Biochemist: How does a binder grip a surface where exposed tryptophan and isoleucine sit among acidic side chains and polar loops? It has to cover the greasy parts while giving polar groups partners in place of water. The target is a DUF4087 domain-containing protein from Alphaproteobacteria.

Target sequence: MRRIALAVLFAAQACAGAALAETRCGWVVNPTPGNWWLTDSKGEWIMMTQGVDRDPGMDRIPDTAGRNWVETNSGGHGYGCGCMGGAYDAKTKMVTKIASFAWKPLSACRKDKGLKAPE

Starting minibinder, 94 residues: NELEEKFIKLLEKLIEKEEKGEDLSEEIKKNKNVIEEIKEKYGAMMRFIAKNIELIVEKAKTTDDKEAILKKLKMVKSDAESFFKKIKKKKEEN

Structure prediction before any mutation:
């Protein structure tokens, strides 16, 4: 009866959760320890690098892409195809937050004429 | 390759200056053309390595952890050397 009139509080808090993650798909490359980037049609987006000590949420990336991984270096380093939702800073070309991630079949990236294999 | 050699020498000079506690920014400025050429001539890996150098030098301005900066520079040099070796091996196989 009396407490239901507090509905005004609902509107202010609902706005905080509506941020849309930008999703980009392309080659996800880990050629050496601590260095990760995503290559899409706009170029390379830095996920992790030796140059800075930060983690945008790498725990969101499954440890294995299974058969959808190309090894290019020792220790399981290589590349796969993925789609990553998150915050992309166009000024720095850095991924500041990973909100979601899915490995894709390698063919998904190979079919994309705008993408060249990392080779 | 003269460009590759110049790039490795830049990294060696950055390591030397950091060991001596000297500023790294002037060395980057003096070698901006080498950095731009390496980024344009090689693919995404070298653009990424060049970006790493820029980030490390910027971090060096704000940190007192010189050991961390040295470790990062040495790792970037190793990555660049491995990349150039891989490219050379690939050309010889073709």
């Amino acid at each position: 009866m009396r407490r239901i009139a507090l509905a005004v509080l609902f509107a202010a808090q609902a706005c905080a959760g509506a941020a849309l993650a930008e999703t980009r798909c392309g080659w996800v490359v880990n050629p050496t320890p601590g260095n990760w980037w995503l290559t899409d049609s706009k170029g390379e987006w830095i996920m992790m690098t030796q140059g800075v000590d930060r983690d945008p949420g790498m725990d969101r990336i499954p440890d294995t892409a299974g058969r959808n991984w190309v090894e290019t270096n020792s220790g399981g380093h290589g590349y796969g195809c993925g789609c990553m939702g998150g915050a992309y800073d166009a000024k720095t070309k850095m991924v500041t937050k990973i909100a979601s991630f899915a490995w894709k079949p390698l063919s998904a990236c190979r079919k994309d004429k705008g993408l060249k294999a990392p080779e | 390759n003269e460009l590759e050699e110049k790039f490795i020498k830049l990294l060696e000079k950055l390591i030397e200056k950091e060991e001596k506690g000297e500023d790294l920014s002037e060395e980057i400025k003096k070698n901006k053309n080498v950095i731009e050429e390496i980024k344009e001539k090689y693919g995404a890996m070298m653009r990424f390595i060049a970006k790493n150098i820029e980030l490390i030098v910027e971090k060096a301005k704000t940190t007192d952890d010189k050991e961390a900066i040295l470790k990062k520079l040495k790792m970037v040099k190793s990555d660049a050397e491995s990349f150039f070796k891989k490219i050379k091996k690939k050309k010889e196989e073709n």

Structural biologist: All structures and binding effects here are computed, not measured, and may be mistaken. Binder helix 3 lays Met45 and Phe48 against target Trp37 and pairs Arg47 with target Glu44, while helix 4 meets the loops.

Biochemist: The first round puts glycine in place of binder Asn52. What happens?

Structural biologist: It is predicted to destabilize the complex greatly. Asn52, on helix 3, hydrogen-bonds to target Asn35, Thr49 and the Gly51 backbone. The glycine variant cannot be placed reliably, suggesting that this version of the interface depends on those bonds.

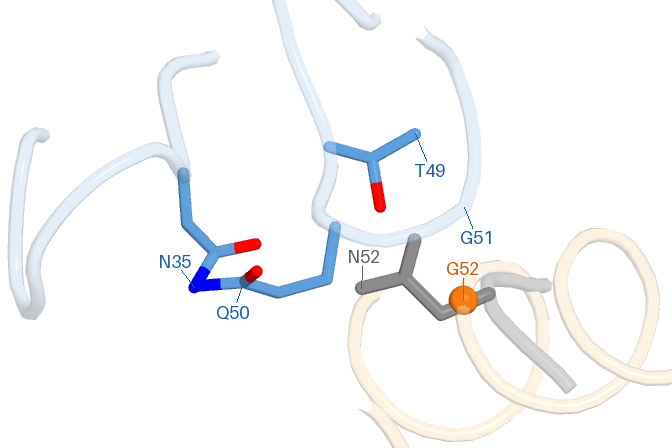
Glycine in place of binder Asn52 near target Asn35, Thr49 and Gly51, with the old side chain gray, the new residue orange and target residues blue. Only one of the repeated predictions is pictured each time, with dashes for its possible hydrogen bonds; some don't hold up in repeat predictions, and the text doesn't count them.

Biochemist: What about tyrosine in place of binder Lys72, with isoleucine in place of Met75?

Structural biologist: Strong destabilization is predicted. On helix 4, Lys72 forms a salt bridge with target Asp53 and bonds to the backbone of target Gln50, the residue Met75 rests against. No dependable arrangement emerges afterward. Losing the charge may matter, but this round cannot separate the mutations.

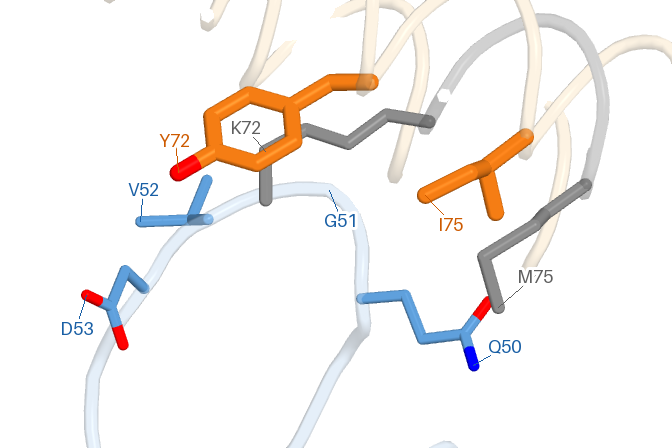
Tyrosine and isoleucine in place of binder Lys72 and Met75, near target Gln50 and Asp53.

Biochemist: And threonine in place of binder Ile49?

Structural biologist: Predicted stability is about the same. Neither residue at this helix 3 position keeps contact with the target, although binder Asn52 loses its bond to target Asn35. The starting sequence remains the working design.

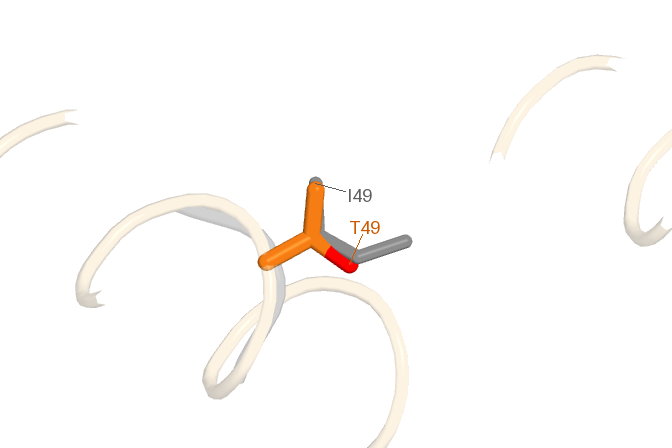
Threonine in place of binder Ile49, with no target residue close enough to draw.

Biochemist: Suppose the binder has glutamine in place of Lys51 and phenylalanine in place of Leu55.

Structural biologist: The pair is predicted to destabilize the complex severely. From helix 3, Lys51 lies against target Ile46, and Leu55 against target Gly51 and Val52. The variant's placement is uncertain. A rigid ring might crowd that loop, though either mutation could be responsible.

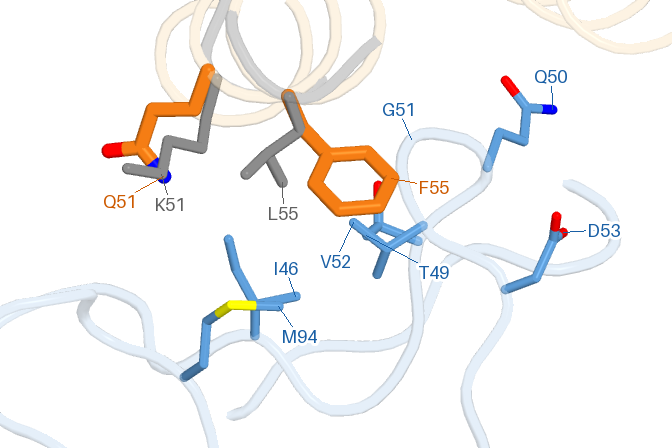
Glutamine and phenylalanine in place of binder Lys51 and Leu55, overlaid on the earlier pose near target Ile46, Gly51 and Val52.

Biochemist: What does leucine in place of binder Lys86 do?

Structural biologist: It is predicted to destabilize the complex. Both side chains only graze target Thr72 from helix 4, and binder Leu55 gains contact with target Met94. These contacts do not explain the loss.

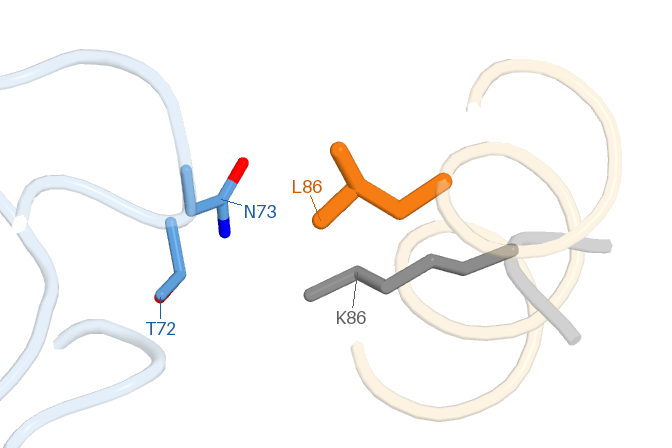
Leucine in place of binder Lys86, near target Thr72 and Asn73.

Biochemist: And leucine in place of binder Asp79?

Structural biologist: The prediction is a much less stable complex. Asp79, on helix 4, hydrogen-bonds to target Thr32, Asn35 and Gln50. Leucine's side chain cannot accept hydrogen bonds, which probably explains why the variant finds no clear seat on these polar loops.

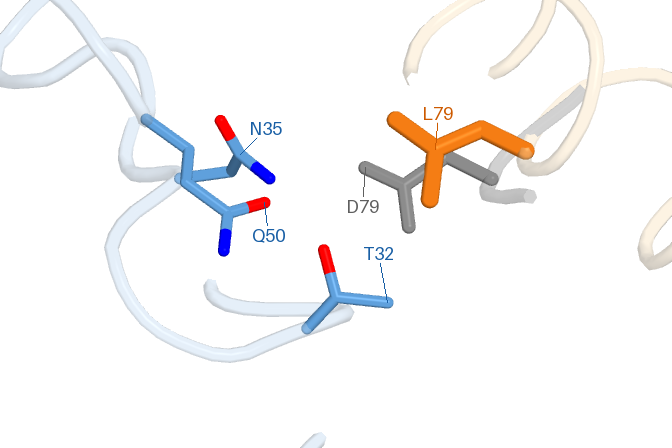
Leucine in place of binder Asp79, near target Thr32, Asn35 and Gln50.

Biochemist: How does tryptophan in place of binder Phe48 fare?

Structural biologist: That is predicted to destabilize the complex. Phe48, on helix 3, presses against target Asn35, Trp37, Ile46 and Thr49. With tryptophan the binding geometry is unresolved, perhaps because the larger ring lacks room.

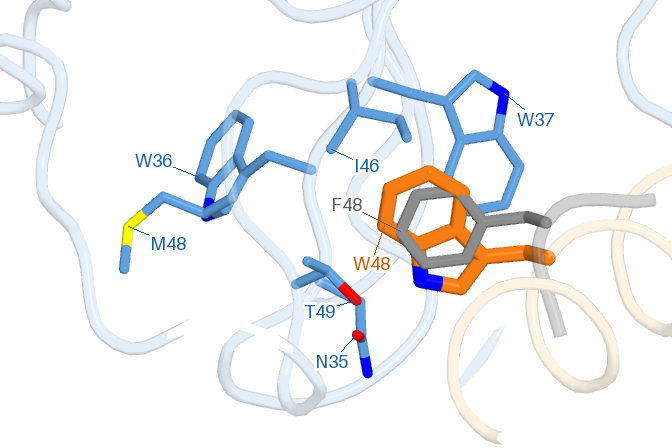
Tryptophan in place of binder Phe48, near target Asn35, Trp37, Ile46 and Thr49.

Biochemist: What about tyrosine in place of binder Phe48, with arginine in place of Lys90?

Structural biologist: Together they are predicted to destabilize the complex sharply. Phenylalanine's packing gives way to an uncertain interface. Lys90, on helix 4, has no lasting target contact beforehand, so crowding by tyrosine's hydroxyl is plausible, but its effect is not isolated.

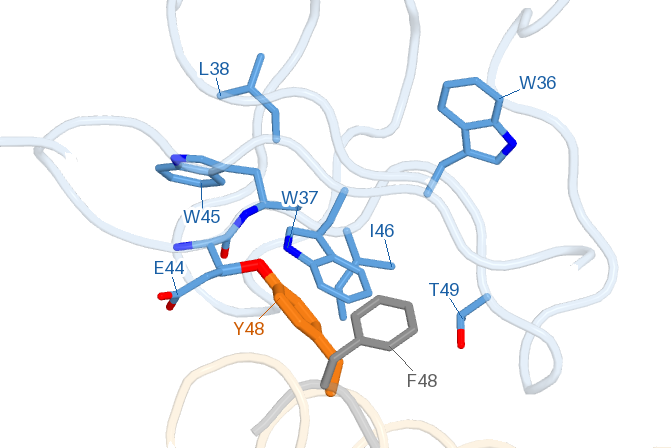
Tyrosine in place of binder Phe48, near target Trp37, Glu44 and Ile46.

Biochemist: And leucine in place of binder Lys72, alone?

Structural biologist: A large destabilization is predicted, with no trustworthy placement. Leucine offers hydrocarbon but lacks the ammonium group that engages target Asp53 and the Gln50 backbone, so lysine's charged tip appears important.

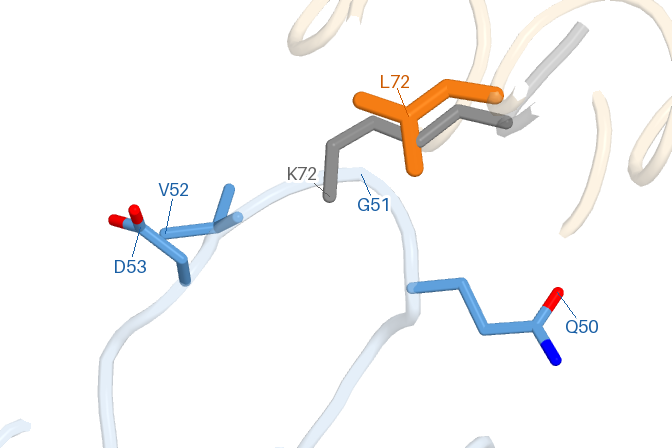
Leucine in place of binder Lys72, near target Gln50 and Asp53.

Biochemist: Next comes valine in place of binder Phe48, with threonine in place of Ala80.

Structural biologist: This pair is predicted to stabilize the complex greatly, and both enter the working design. Val48 keeps contact with target Trp37 and Ile46, trading Asn35 and Thr49 for Glu44. Position 80, on helix 4, makes no sustained contact either way.

Binder Asn52 exchanges its bond to target Asn35 for one to Gln50 and settles against Thr49. Binder Leu55 shifts from target Val52 to Met94, and binder Ile56 leaves target Gly51. The smaller valine may let helix 3 reseat, though threonine could contribute.

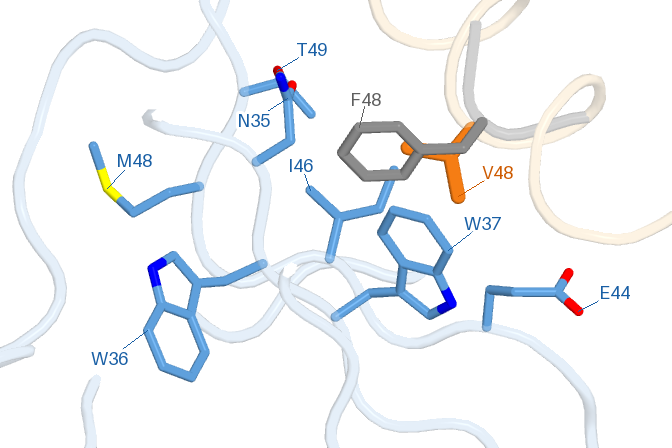
Valine in place of binder Phe48, near target Trp37, Glu44 and Ile46.

Biochemist: What follows from lysine in place of binder Asn33?

Structural biologist: Predicted stability is essentially unchanged, and the mutation is not kept. Neither side chain engages the target from helix 2. Binder Phe83 picks up contact with target Glu119, without evident benefit.

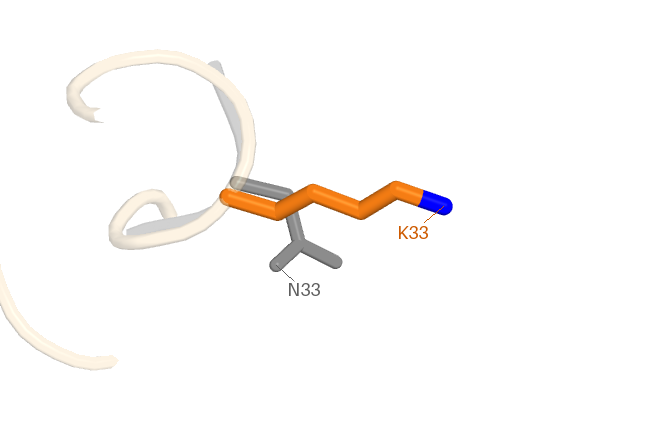
Lysine in place of binder Asn33, with no target residue near enough to show.

Biochemist: What does glycine in place of binder Asn52 do in this working design?

Structural biologist: Now it is predicted to stabilize the complex, and it is carried forward. The hydrogen bonds to target Thr49, Gln50 and Gly51 disappear, and glycine merely brushes Thr49 and Gly51. However, binder Ala44 gains packing with target Trp37 and binder Val76 with target Gln50, while binder Leu55 returns from target Met94 to Val52.

With Val48 and Thr80 present, removing the side chain may let the surfaces settle closer. The same mutation has the opposite effect in the first round, so its value depends on the surrounding sequence.

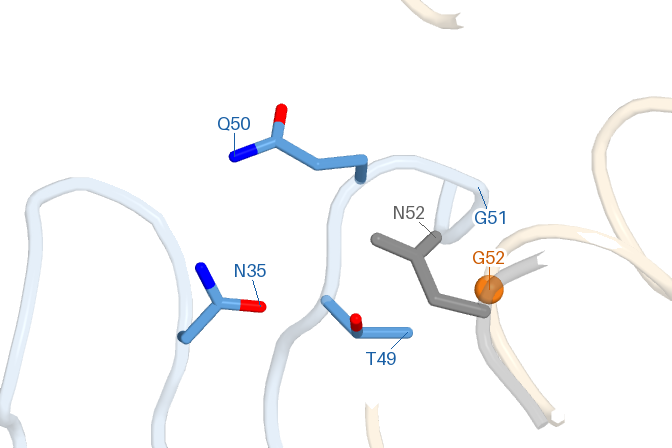
Glycine in place of binder Asn52, near target Thr49, Gln50 and Gly51.

Biochemist: And leucine in place of binder Lys86 on this background?

Structural biologist: The predicted effect is neutral, so lysine stays. Here Lys86 bonds to the backbone of target Thr72, whereas leucine leans on target Asn73, and binder Met45 gains contact with target Thr32. The added packing may offset the lost bond.

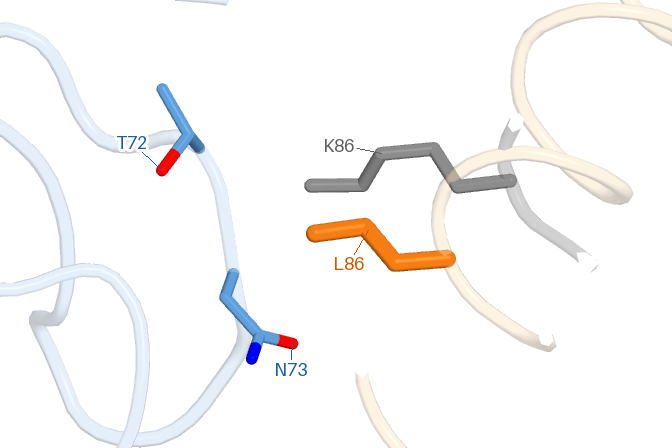
Leucine in place of binder Lys86, beside target Thr72 and Asn73.

Biochemist: How about tyrosine in place of binder Phe83?

Structural biologist: It is predicted to stabilize the complex and joins the working design. Phe83, on helix 4, has no persistent target contact at this stage. Tyrosine lies against target Glu119 and hydrogen-bonds to it, presumably through its added hydroxyl.

Binder Lys86 switches from the backbone of target Thr72 to that of Glu119. Binder Lys72 regains its salt bridge with target Asp53 while releasing the Gln50 backbone, and binder Met45 moves from target Pro31 to Asn35.

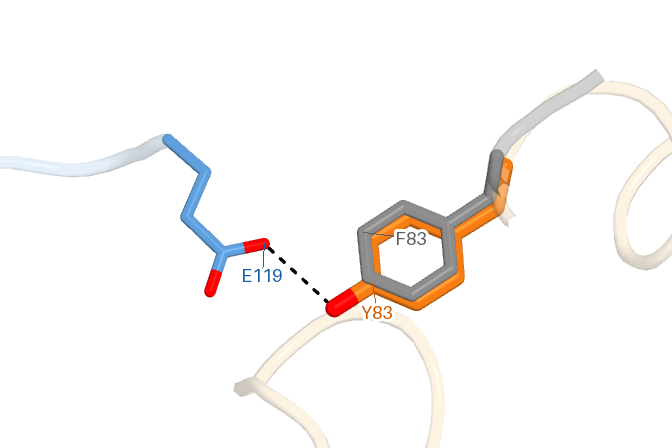
Tyrosine in place of binder Phe83, near target Glu119.

Biochemist: Then alanine in place of binder Tyr83?

Structural biologist: Destabilization is predicted. Both the bond and the packing with target Glu119 vanish, supporting the idea that this position benefits from reach and a hydrogen-bond donor.

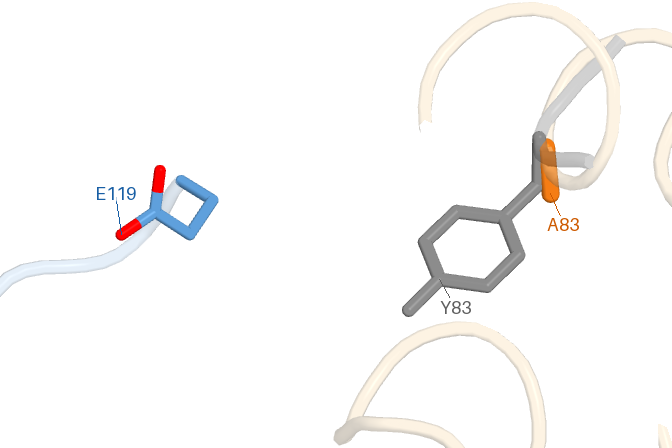
Alanine in place of binder Tyr83, near target Glu119.

Biochemist: What happens with phenylalanine in place of binder Lys72?

Structural biologist: It is predicted to destabilize the complex heavily. The ring cannot replace the salt bridge to target Asp53, and the binder's position becomes doubtful. Tyrosine, leucine and phenylalanine all remove the positive charge, the likeliest common cause.

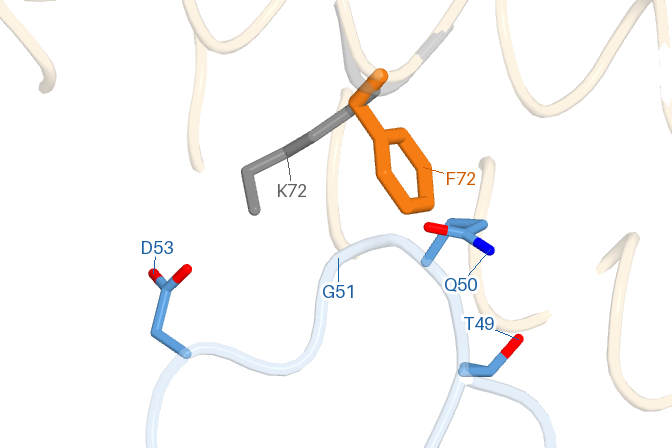
Phenylalanine in place of binder Lys72, overlaid on the earlier pose near target Gln50 and Asp53.

Biochemist: And phenylalanine in place of binder Val48?

Structural biologist: The complex is predicted to be far less stable, so valine stays. Val48 nestles against target Trp37, Glu44, Ile46 and Thr49, while phenylalanine yields no convincing fit. Since Thr80 remains, valine itself matters in this design, probably through its size. This also recreates the first round's pairing of Phe48 with Gly52, so it does not settle valine's share of the earlier gain.

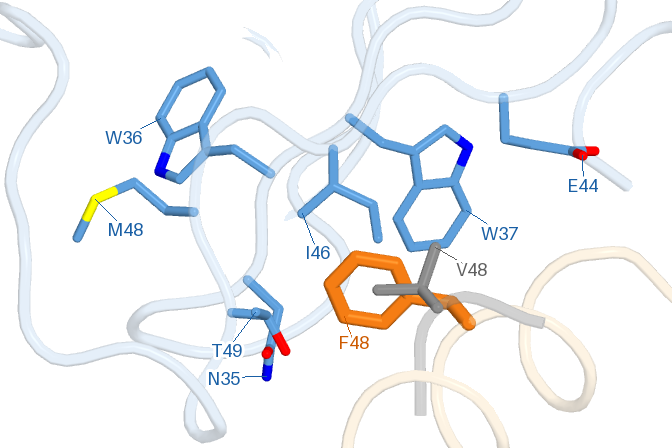
Phenylalanine in place of binder Val48, near target Trp37, Glu44, Ile46 and Thr49.

Biochemist: Which design comes out best overall?

Structural biologist: The one carrying Val48, Gly52, Thr80 and Tyr83. It is predicted to form a far more stable complex than the starting design, with a confidently modelled interface.

Its sequence: NELEEKFIKLLEKLIEKEEKGEDLSEEIKKNKNVIEEIKEKYGAMMRVIAKGIELIVEKAKTTDDKEAILKKLKMVKSDTESYFKKIKKKKEEN

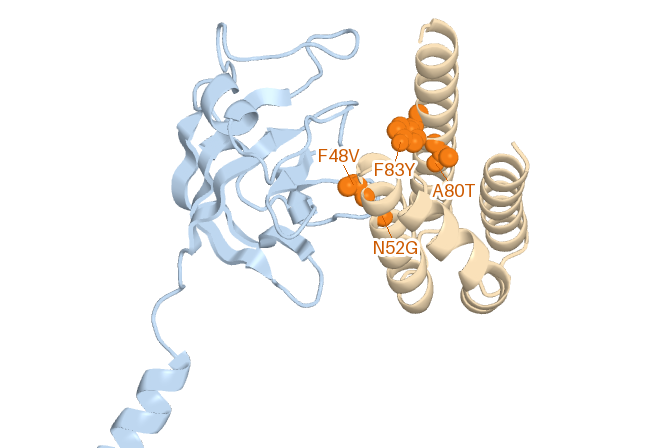
The whole final complex, with the target pale blue, the binder pale orange and side chains that differ from the start as orange spheres.

Biochemist: So what does this target want from a binder?

Structural biologist: On helix 3, the predictions favor compact, nonpolar valine at position 48 against target Trp37 and Ile46, with binder Ala44 and Met45 also covering Trp37. Glycine at 52 is favored only with Val48 and Thr80 present. Binder Leu55, Ile56, Met75 and Val76 cover the target loop from Gln50 to Val52, though none is tested alone.

Around that packing, they favor matched polar groups: lysine at 72 for target Asp53, aspartate at 79 for target Asn35 and Gln50, and tyrosine at 83 for target Glu119. Binder Arg47 and Lys59 add modelled salt bridges to target Glu44 and Asp53, respectively. The predictions argue against aromatic bulk at 48, hydrophobic replacements at 72 or 79, and trimming 83 to alanine.